# Side-chain swaps in a nanobody modelled against a DUF5615 domain-containing protein

Target, a DUF5615 domain-containing protein from Katanobacteria: MLKLLLDANISPETARFIRSLNINTKSLIEENLSGITDEEVVALAKKEKQVILTFDFDFGYIYQLKEQDKLGVVVLRIKDQTVESANSHLERFFNYIKQKKLNLSDTMAIIEEDKYRIHQKHK

Starting nanobody (VHH): EVQLVESGGGLVQAGGSLRLSCVASGINLGFNAAAWYRQPPGNERDWVATILGEITLYADSVKGRFTVSRDNAKNTLYLQMNSLEPEDTATYYCWDHKTKIWGQGTLVTVSS

A model of the two together, with the target as the first chain:
Amino acid sequence: MLKLLLDANISPETARFIRSLNINTKSLIEENLSGITDEEVVALAKKEKQVILTFDFDFGYIYQLKEQDKLGVVVLRIKDQTVESANSHLERFFNYIKQKKLNLSDTMAIIEEDKYRIHQKHK
Amino acid sequence: EVQLVESGGGLVQAGGSLRLSCVASGINLGFNAAAWYRQPPGNERDWVATILGEITLYADSVKGRFTVSRDNAKNTLYLQMNSLEPEDTATYYCWDHKTKIWGQGTLVTVSS
Repeated sequence: MLKLLLDANISPETARFIRSLNINTKSLIEENLSGITDEEVVALAKKEKQVILTFDFDFGYIYQLKEQDKLGVVVLRIKDQTVESANSHLERFFNYIKQKKLNLSDTMAIIEEDKYRIHQKHK
Repeated sequence: EVQLVESGGGLVQAGGSLRLSCVASGINLGFNAAAWYRQPPGNERDWVATILGEITLYADSVKGRFTVSRDNAKNTLYLQMNSLEPEDTATYYCWDHKTKIWGQGTLVTVSS
């Protein structure tokens, strides 16, 4: 079952939206953890078996590639980063994942304006 | 005003154990994340472990061997280090996420 950890650059309003889609979601902002380091975020997500959602492409690329254990990262790489735009892209993305029966637990997924780029690490 | 003081370092044979302490004054360690870092000779500081309320997090290199804990009554953070290896040789630092204050460090030397 999909569990998300929202990086501090994702609005808590988006966290509430994703929960309305029946997805288990934690936000670093809501947990008062905006100050922890990227290494700590990765360790937390691994311990809690969460997929990280972020706007930060370099975070996803650097840490997903370097992580020896399974780590899932979804990067929003969109021009309009308003809450409304992010929520719309995420709703379409999660519907796509559900329809394709994709497992995000060891995947780097990049949400772009017109397409998704999905890379599974061990293949 | 704010101080973190590490202690408990020393020379130990490979396979041995040490318990490090970090006593805080001027801050309350129980409210936010507190962490251990280590700096091997000639290298950058590496994250070791963090305590977040009831959650403990570990770097992969120490998972299963090290245990971070906290005694709120003594305002003290601990690092129990078991099955020590020469690669664990470093100066160990306590760090508080809220104030971003480092301690002075305590040296751990693990000999073969």

Residues are numbered sequentially along each chain, without an antibody scheme. The target site comprised helical Glu39, Glu40, Ala43, Leu44, Lys46 and Lys47, with nearby loop residues including Leu33, Ile36, Glu67 and Asp69. All structures were computed, so every effect on binding should be read as a prediction.

The starting binder engaged this site through CDR2, His97 of CDR3 and two framework residues. Of the latter, Trp47 rested on target Glu39, Glu40 and Ala43, while Asp60 formed a salt bridge with Lys46 near the like charges of Glu67 and Asp69. Each mutant was built from and compared with the baseline, the best design up to that point.

## Thr56→Glu + His97→Thr

Predicted binding was far weaker with these two swaps, and the complex could not be modelled confidently. Binder Thr56 in CDR2 had made a backbone hydrogen bond to target Lys47, while His97 had packed on Ile36 and hydrogen-bonded to Glu40. A shorter threonine might not reach that carboxylate, although neither swap was isolated.

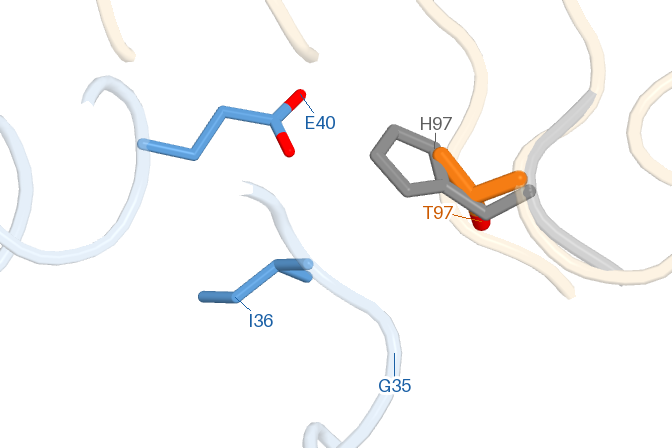
His97→Thr overlaid on the baseline pose near target Gly35, Ile36 and Glu40, with the old side chain gray, the new orange and target residues blue. These views use one predicted model apiece and draw its polar contacts as dashes; the text counts only contacts that most of the models share.

## Ala33→Arg + Ala35→Ile + Leu57→Phe

This mutant had much weaker predicted binding and no reliable pose. The binder's two CDR1 alanines had only grazed target Ile36 and Glu40, respectively, whereas Leu57 in CDR2 had lain against Ala43, Leu44 and Lys47. All three swaps added bulk, possibly more than the interface could hold.

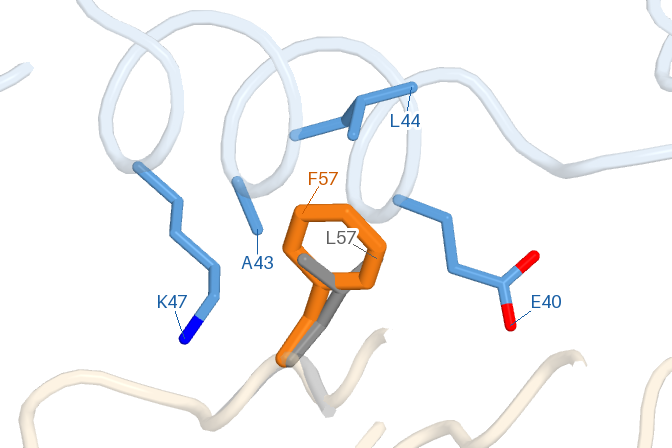
Leu57→Phe overlaid on the baseline pose, with target Glu40, Ala43, Leu44 and Lys47.

## Leu52→Asp + Leu57→Ile

Changing both CDR2 leucines made predicted binding far weaker, leaving the binder's placement uncertain. Binder Leu52 had packed on target Leu33, a nonpolar partner ill suited to aspartate. Isoleucine kept the size of Leu57 but branched closer to the backbone, which may have altered its fit against the helix.

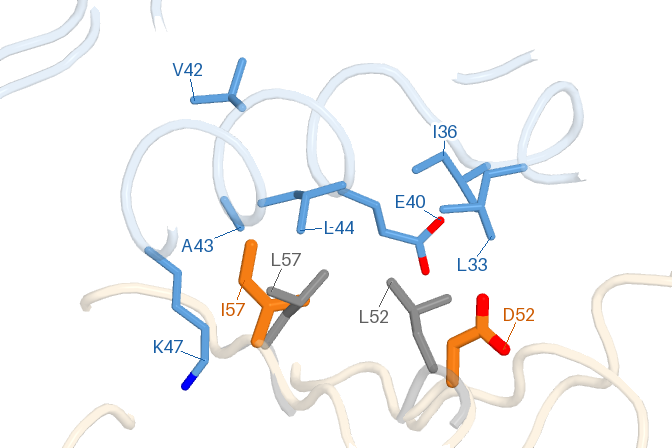
Leu52→Asp + Leu57→Ile overlaid on the baseline pose, with target Leu33, Glu40, Ala43, Leu44 and Lys47.

## Ala33→Ile + Ile55→Thr

Predicted binding was stronger with this pair, which became the baseline. Binder Ile33 packed on target Ile36, which alanine had scarcely reached, while His97 lost its contact with that residue. In CDR2, Thr55 kept the former isoleucine's contact with target Lys47 but gave up Leu44. Better hydrophobic cover of Ile36 was a plausible source of the gain, though the swaps were not separated.

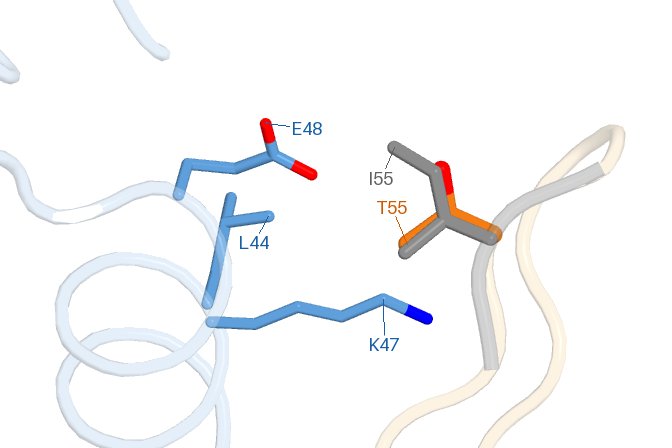
Ile55→Thr beside target Leu44, Lys47 and Glu48.

## Leu52→Ile + Leu57→Arg + Tyr58→Trp

These CDR2 swaps left predicted binding much weaker, without a dependable model of the complex. In the new baseline, binder Leu57 sat on target Glu40, Ala43 and Leu44, and arginine would have brought a long, charged chain to that partly nonpolar patch. The binder's contact with target Leu33 at position 52 and its glancing one with Ala43 at position 58 might also have suffered.

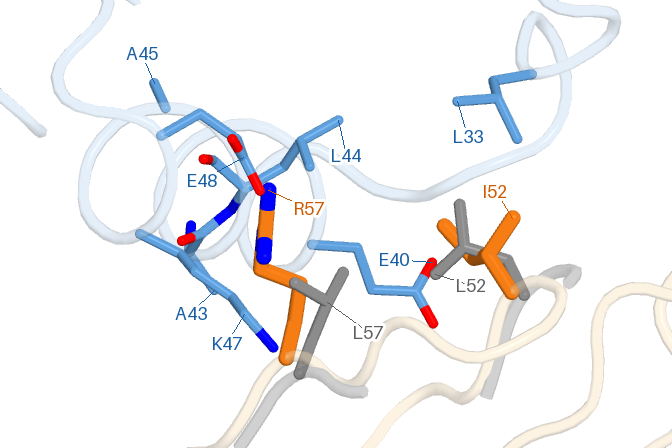
Leu52→Ile + Leu57→Arg overlaid on the baseline pose, with target Leu33, Glu40, Ala43, Leu44 and Lys47.

## Thr50→Asn + Thr55→Val + Tyr58→Trp

Far weaker binding was predicted for this combination, and its pose was unresolved. Binder Thr50 in CDR2 had both packed on and hydrogen-bonded to target Glu40; asparagine can also donate a hydrogen bond, but with different geometry. Valine removed a hydroxyl beside target Lys47 and tryptophan added bulk near Ala43, so the cause remained open.

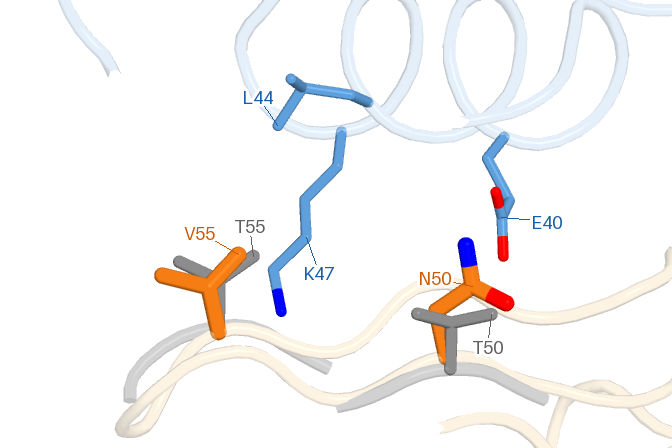
Thr50→Asn + Thr55→Val overlaid on the baseline pose, with target Glu40, Leu44 and Lys47.

## Leu52→Tyr + Thr56→Val

Together, these swaps gave much weaker predicted binding and no trustworthy arrangement of the chains. An aromatic ring could in principle pack on target Leu33 as binder Leu52 had, and valine retained the backbone groups with which Thr56 had bonded to target Lys47. The earlier contacts therefore did not explain the loss.

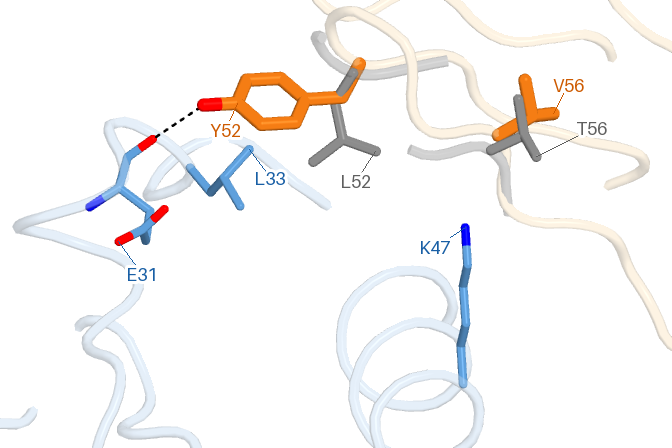
Leu52→Tyr + Thr56→Val with target Glu31, Leu33 and Lys47.

## Ile33→Ala + Leu52→Lys

Predicted binding became far weaker after this pair of swaps, and the binder could not be placed with confidence. Alanine removed the side chain that had covered target Ile36, while lysine brought a charge next to target Leu33. Both plausibly eroded hydrophobic packing on the loop.

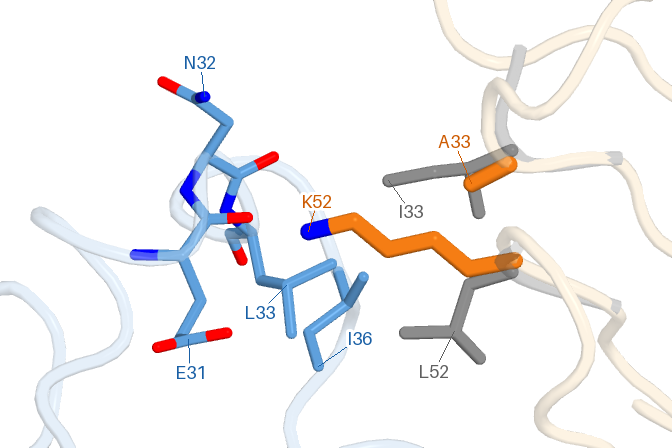
Ile33→Ala + Leu52→Lys overlaid on the baseline pose, with target Glu31, Asn32, Leu33 and Ile36.

## Leu57→Tyr

This single swap made predicted binding much weaker and the pose unreliable. Binder Leu57 had fitted against target Glu40, Ala43 and Leu44. The result suggested that this helical surface could not accommodate a long, rigid ring or its hydroxyl.

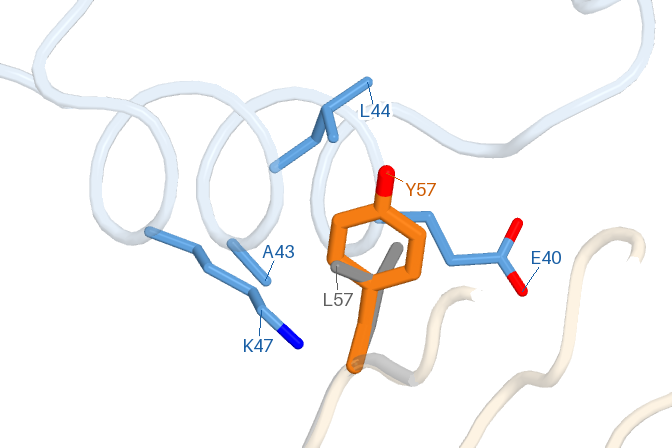
Leu57→Tyr overlaid on the baseline pose, with target Glu40, Ala43, Leu44 and Lys47.

## Leu29→Ile + Ile33→Leu + Leu52→His

The prediction for this mutant was far weaker binding, with no settled pose. Binder Leu29 in CDR1 had made no steady target contact. The other swaps reshaped the side chain on target Ile36 and put a more polar one against target Leu33; either might have loosened the packing.

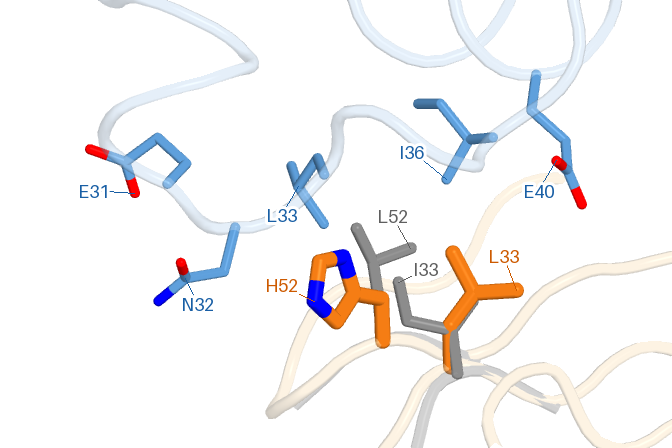
Ile33→Leu + Leu52→His overlaid on the baseline pose, with target Leu33, Ile36 and Glu40.

## Ile33→Val + Thr50→His + Leu57→Tyr

Much weaker predicted binding followed these swaps, and the complex was poorly defined. Tyrosine at binder position 57 had already been enough to cause such a loss. Little could therefore be inferred about shortening the side chain on target Ile36 or putting histidine beside Glu40.

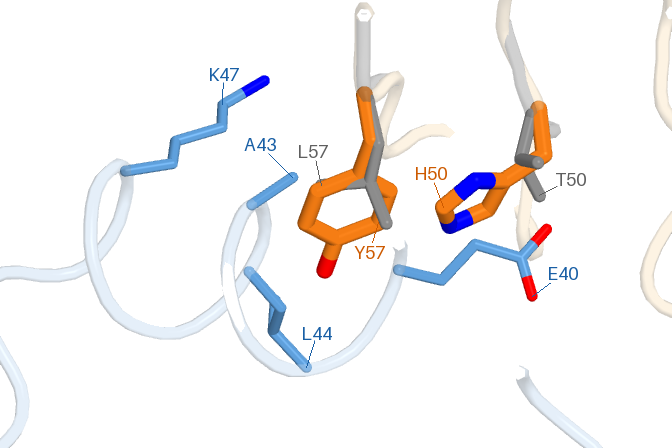
Thr50→His + Leu57→Tyr overlaid on the baseline pose, with target Glu40, Ala43, Leu44 and Lys47.

## Leu57→Phe

Phenylalanine alone gave far weaker predicted binding, again without a credible pose. Because it lacks tyrosine's hydroxyl, the ring itself appeared to be the difficulty. Hydrophobicity was evidently insufficient over target Ala43 and Leu44, where leucine's size and shape probably mattered.

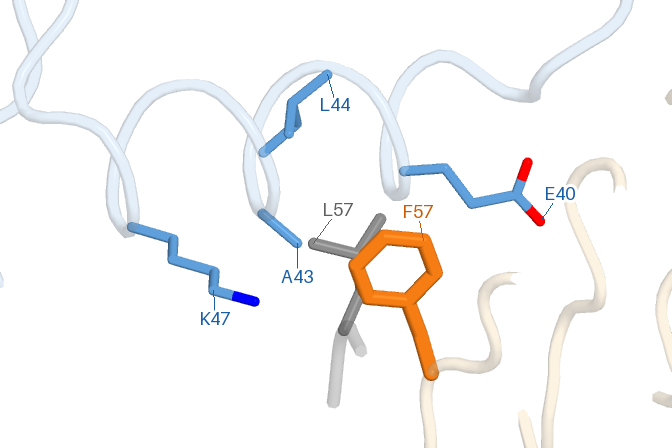
Leu57→Phe with target Glu40, Ala43, Leu44 and Lys47.

## Thr55→Asp + Leu57→Phe + His97→Val

With these swaps, predicted binding was much weaker and the binding mode uncertain. Binder Asp55 might have paired with target Lys47, whereas Val97 could not reproduce histidine's hydrogen bond to Glu40. Neither effect could be judged, since Phe57 alone could account for the result.

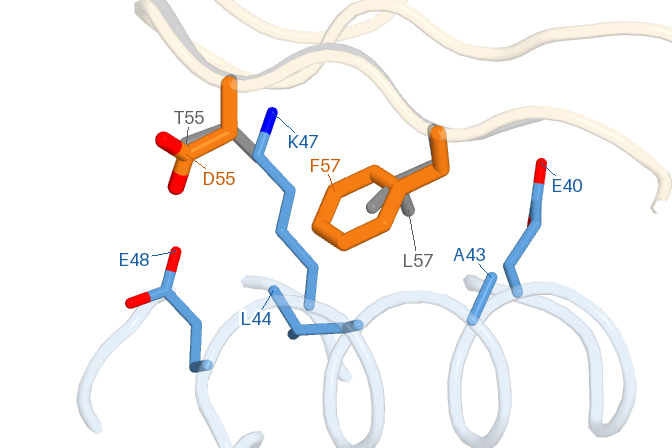
Thr55→Asp + Leu57→Phe overlaid on the baseline pose, with target Glu40, Ala43, Leu44 and Lys47.

## Leu52→Ile + Thr55→Ile + Thr56→Val

This more hydrophobic CDR2 had far weaker predicted binding and yielded no convincing complex. The replaced residues had contacted target Leu33 and Lys47. Binder Ile55 had been tolerated in the starting design, which cast more suspicion on Ile52 and Val56, each also present in an earlier weakened mutant.

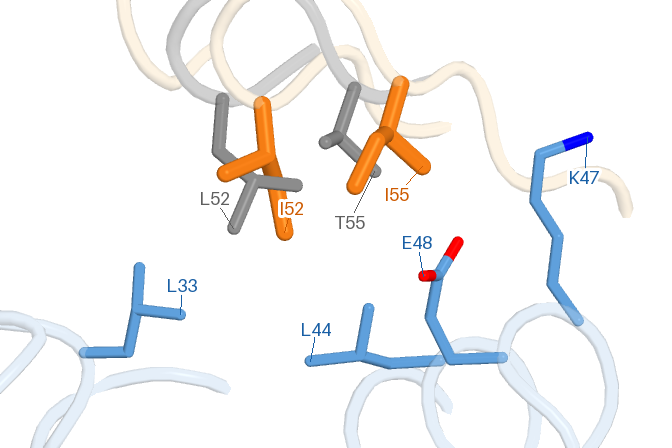
Leu52→Ile + Thr55→Ile with target Leu33, Leu44, Lys47 and Glu48.

## Ile33→Phe + Thr50→Val + Leu52→Met

Binding was predicted to be much weaker for this mutant, whose pose remained in doubt. Valine resembles binder Thr50 in shape but lacks a hydroxyl to offer target Glu40. Phenylalanine and methionine also changed the surfaces facing target Ile36 and Leu33, so that hydrogen bond was only one candidate explanation.

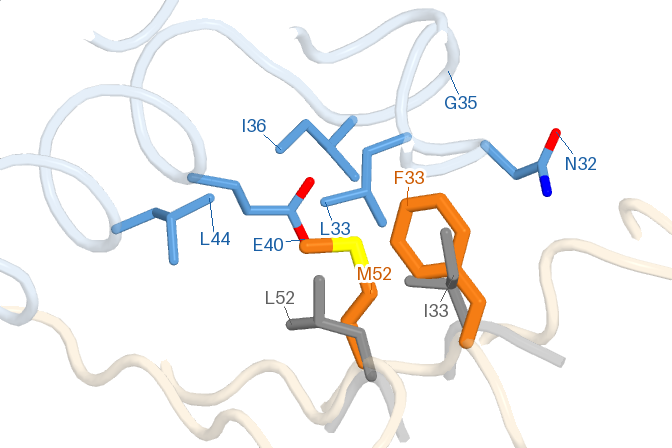
Ile33→Phe + Leu52→Met overlaid on the baseline pose, with target Leu33, Ile36, Glu40 and Leu44.

## Ala34→Met + Thr56→Glu + Lys98→Asn

These three swaps produced stronger predicted binding and were carried into the baseline. The contacts did not explain the gain: binder positions 34 in CDR1 and 98 in CDR3 touched the target steadily neither before nor after. Glu56 lost the backbone hydrogen bond to target Lys47 and merely brushed that residue, despite their opposite charges. Its tolerance here suggested that His97→Thr had been the more damaging swap in the first mutant.

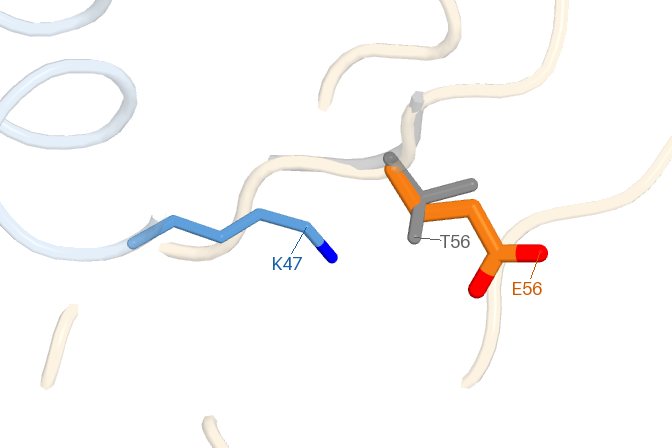
Thr56→Glu beside target Lys47.

## Leu52→Tyr

On its own, this swap made predicted binding far stronger, and the mutant became the baseline. Binder Tyr52 packed on target Leu33 as leucine had, while Trp47 gained a hydrogen bond to target Glu40 and His97 gained packing against it. The broader ring may have seated the binder better around that glutamate. The earlier loss with Tyr52 thus probably reflected the accompanying Val56 or the absence of the three swaps adopted since.

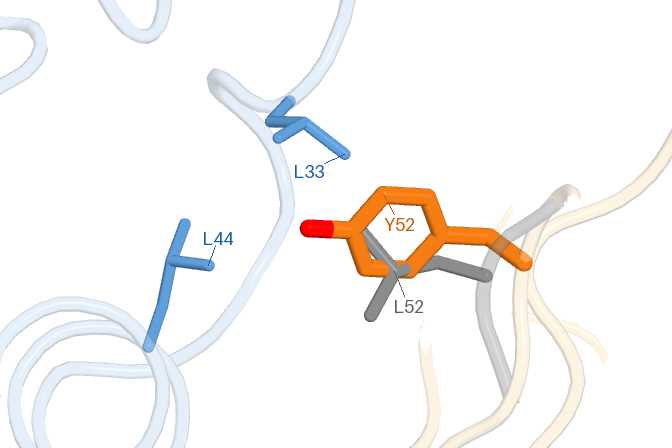
Leu52→Tyr with target Leu33 and Leu44.

## Thr55→Lys

Lysine here left predicted binding far weaker, and the baseline was retained. Binder Thr55 had packed on target Lys47, but Lys55 hardly met it, plausibly because the positive charges repelled. A backbone hydrogen bond from binder Glu56 to target Lys47 appeared but did not compensate.

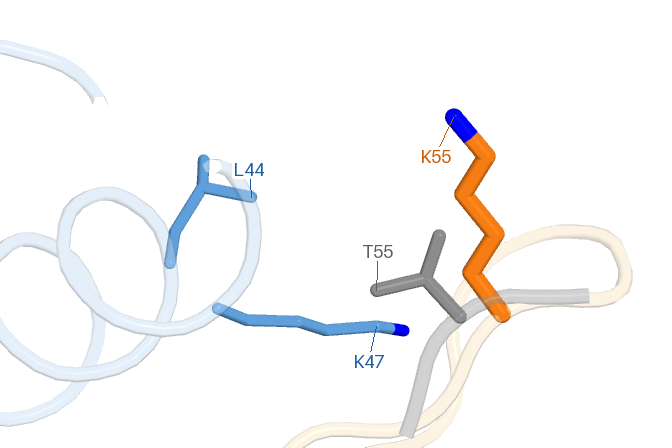
Thr55→Lys beside target Leu44 and Lys47.

## The resulting design and the demands of the site

The best design carried Ala33→Ile + Ala34→Met + Leu52→Tyr + Ile55→Thr + Thr56→Glu + Lys98→Asn. Its interface was confidently modelled, and its predicted binding was far stronger than at the start.

Final nanobody: EVQLVESGGGLVQAGGSLRLSCVASGINLGFNIMAWYRQPPGNERDWVATIYGETELYADSVKGRFTVSRDNAKNTLYLQMNSLEPEDTATYYCWDHNTKIWGQGTLVTVSS

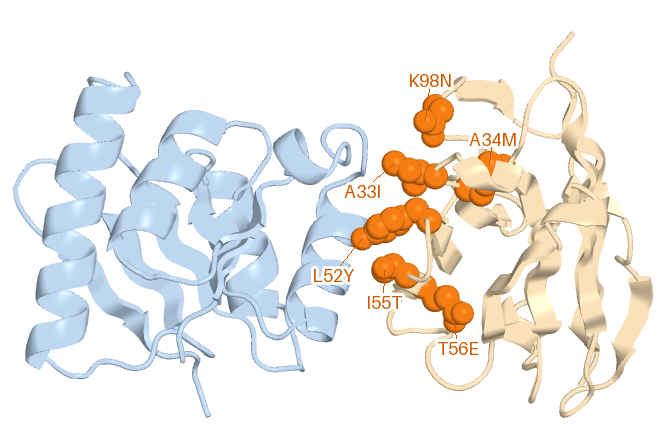
The final complex, with the target pale blue, the binder pale orange and side chains that differ from the start as orange spheres.

The predictions favored hydrogen-bond donors around target Glu40, supplied by binder Trp47, Thr50 and His97, although none was replaced in isolation. The target's loop residues Leu33 and Ile36 were best served by hydrophobic cover, with binder Ile33 on both and the ring of Tyr52 on target Leu33. Binder Asp60 kept its salt bridge to target Lys46 but was never varied.

On the helix, the predictions favored leucine at binder position 57 over target Ala43 and Leu44, and a small, uncharged threonine at position 55 against target Lys47. The clearest things to avoid were an aromatic ring at binder position 57 and lysine at position 55.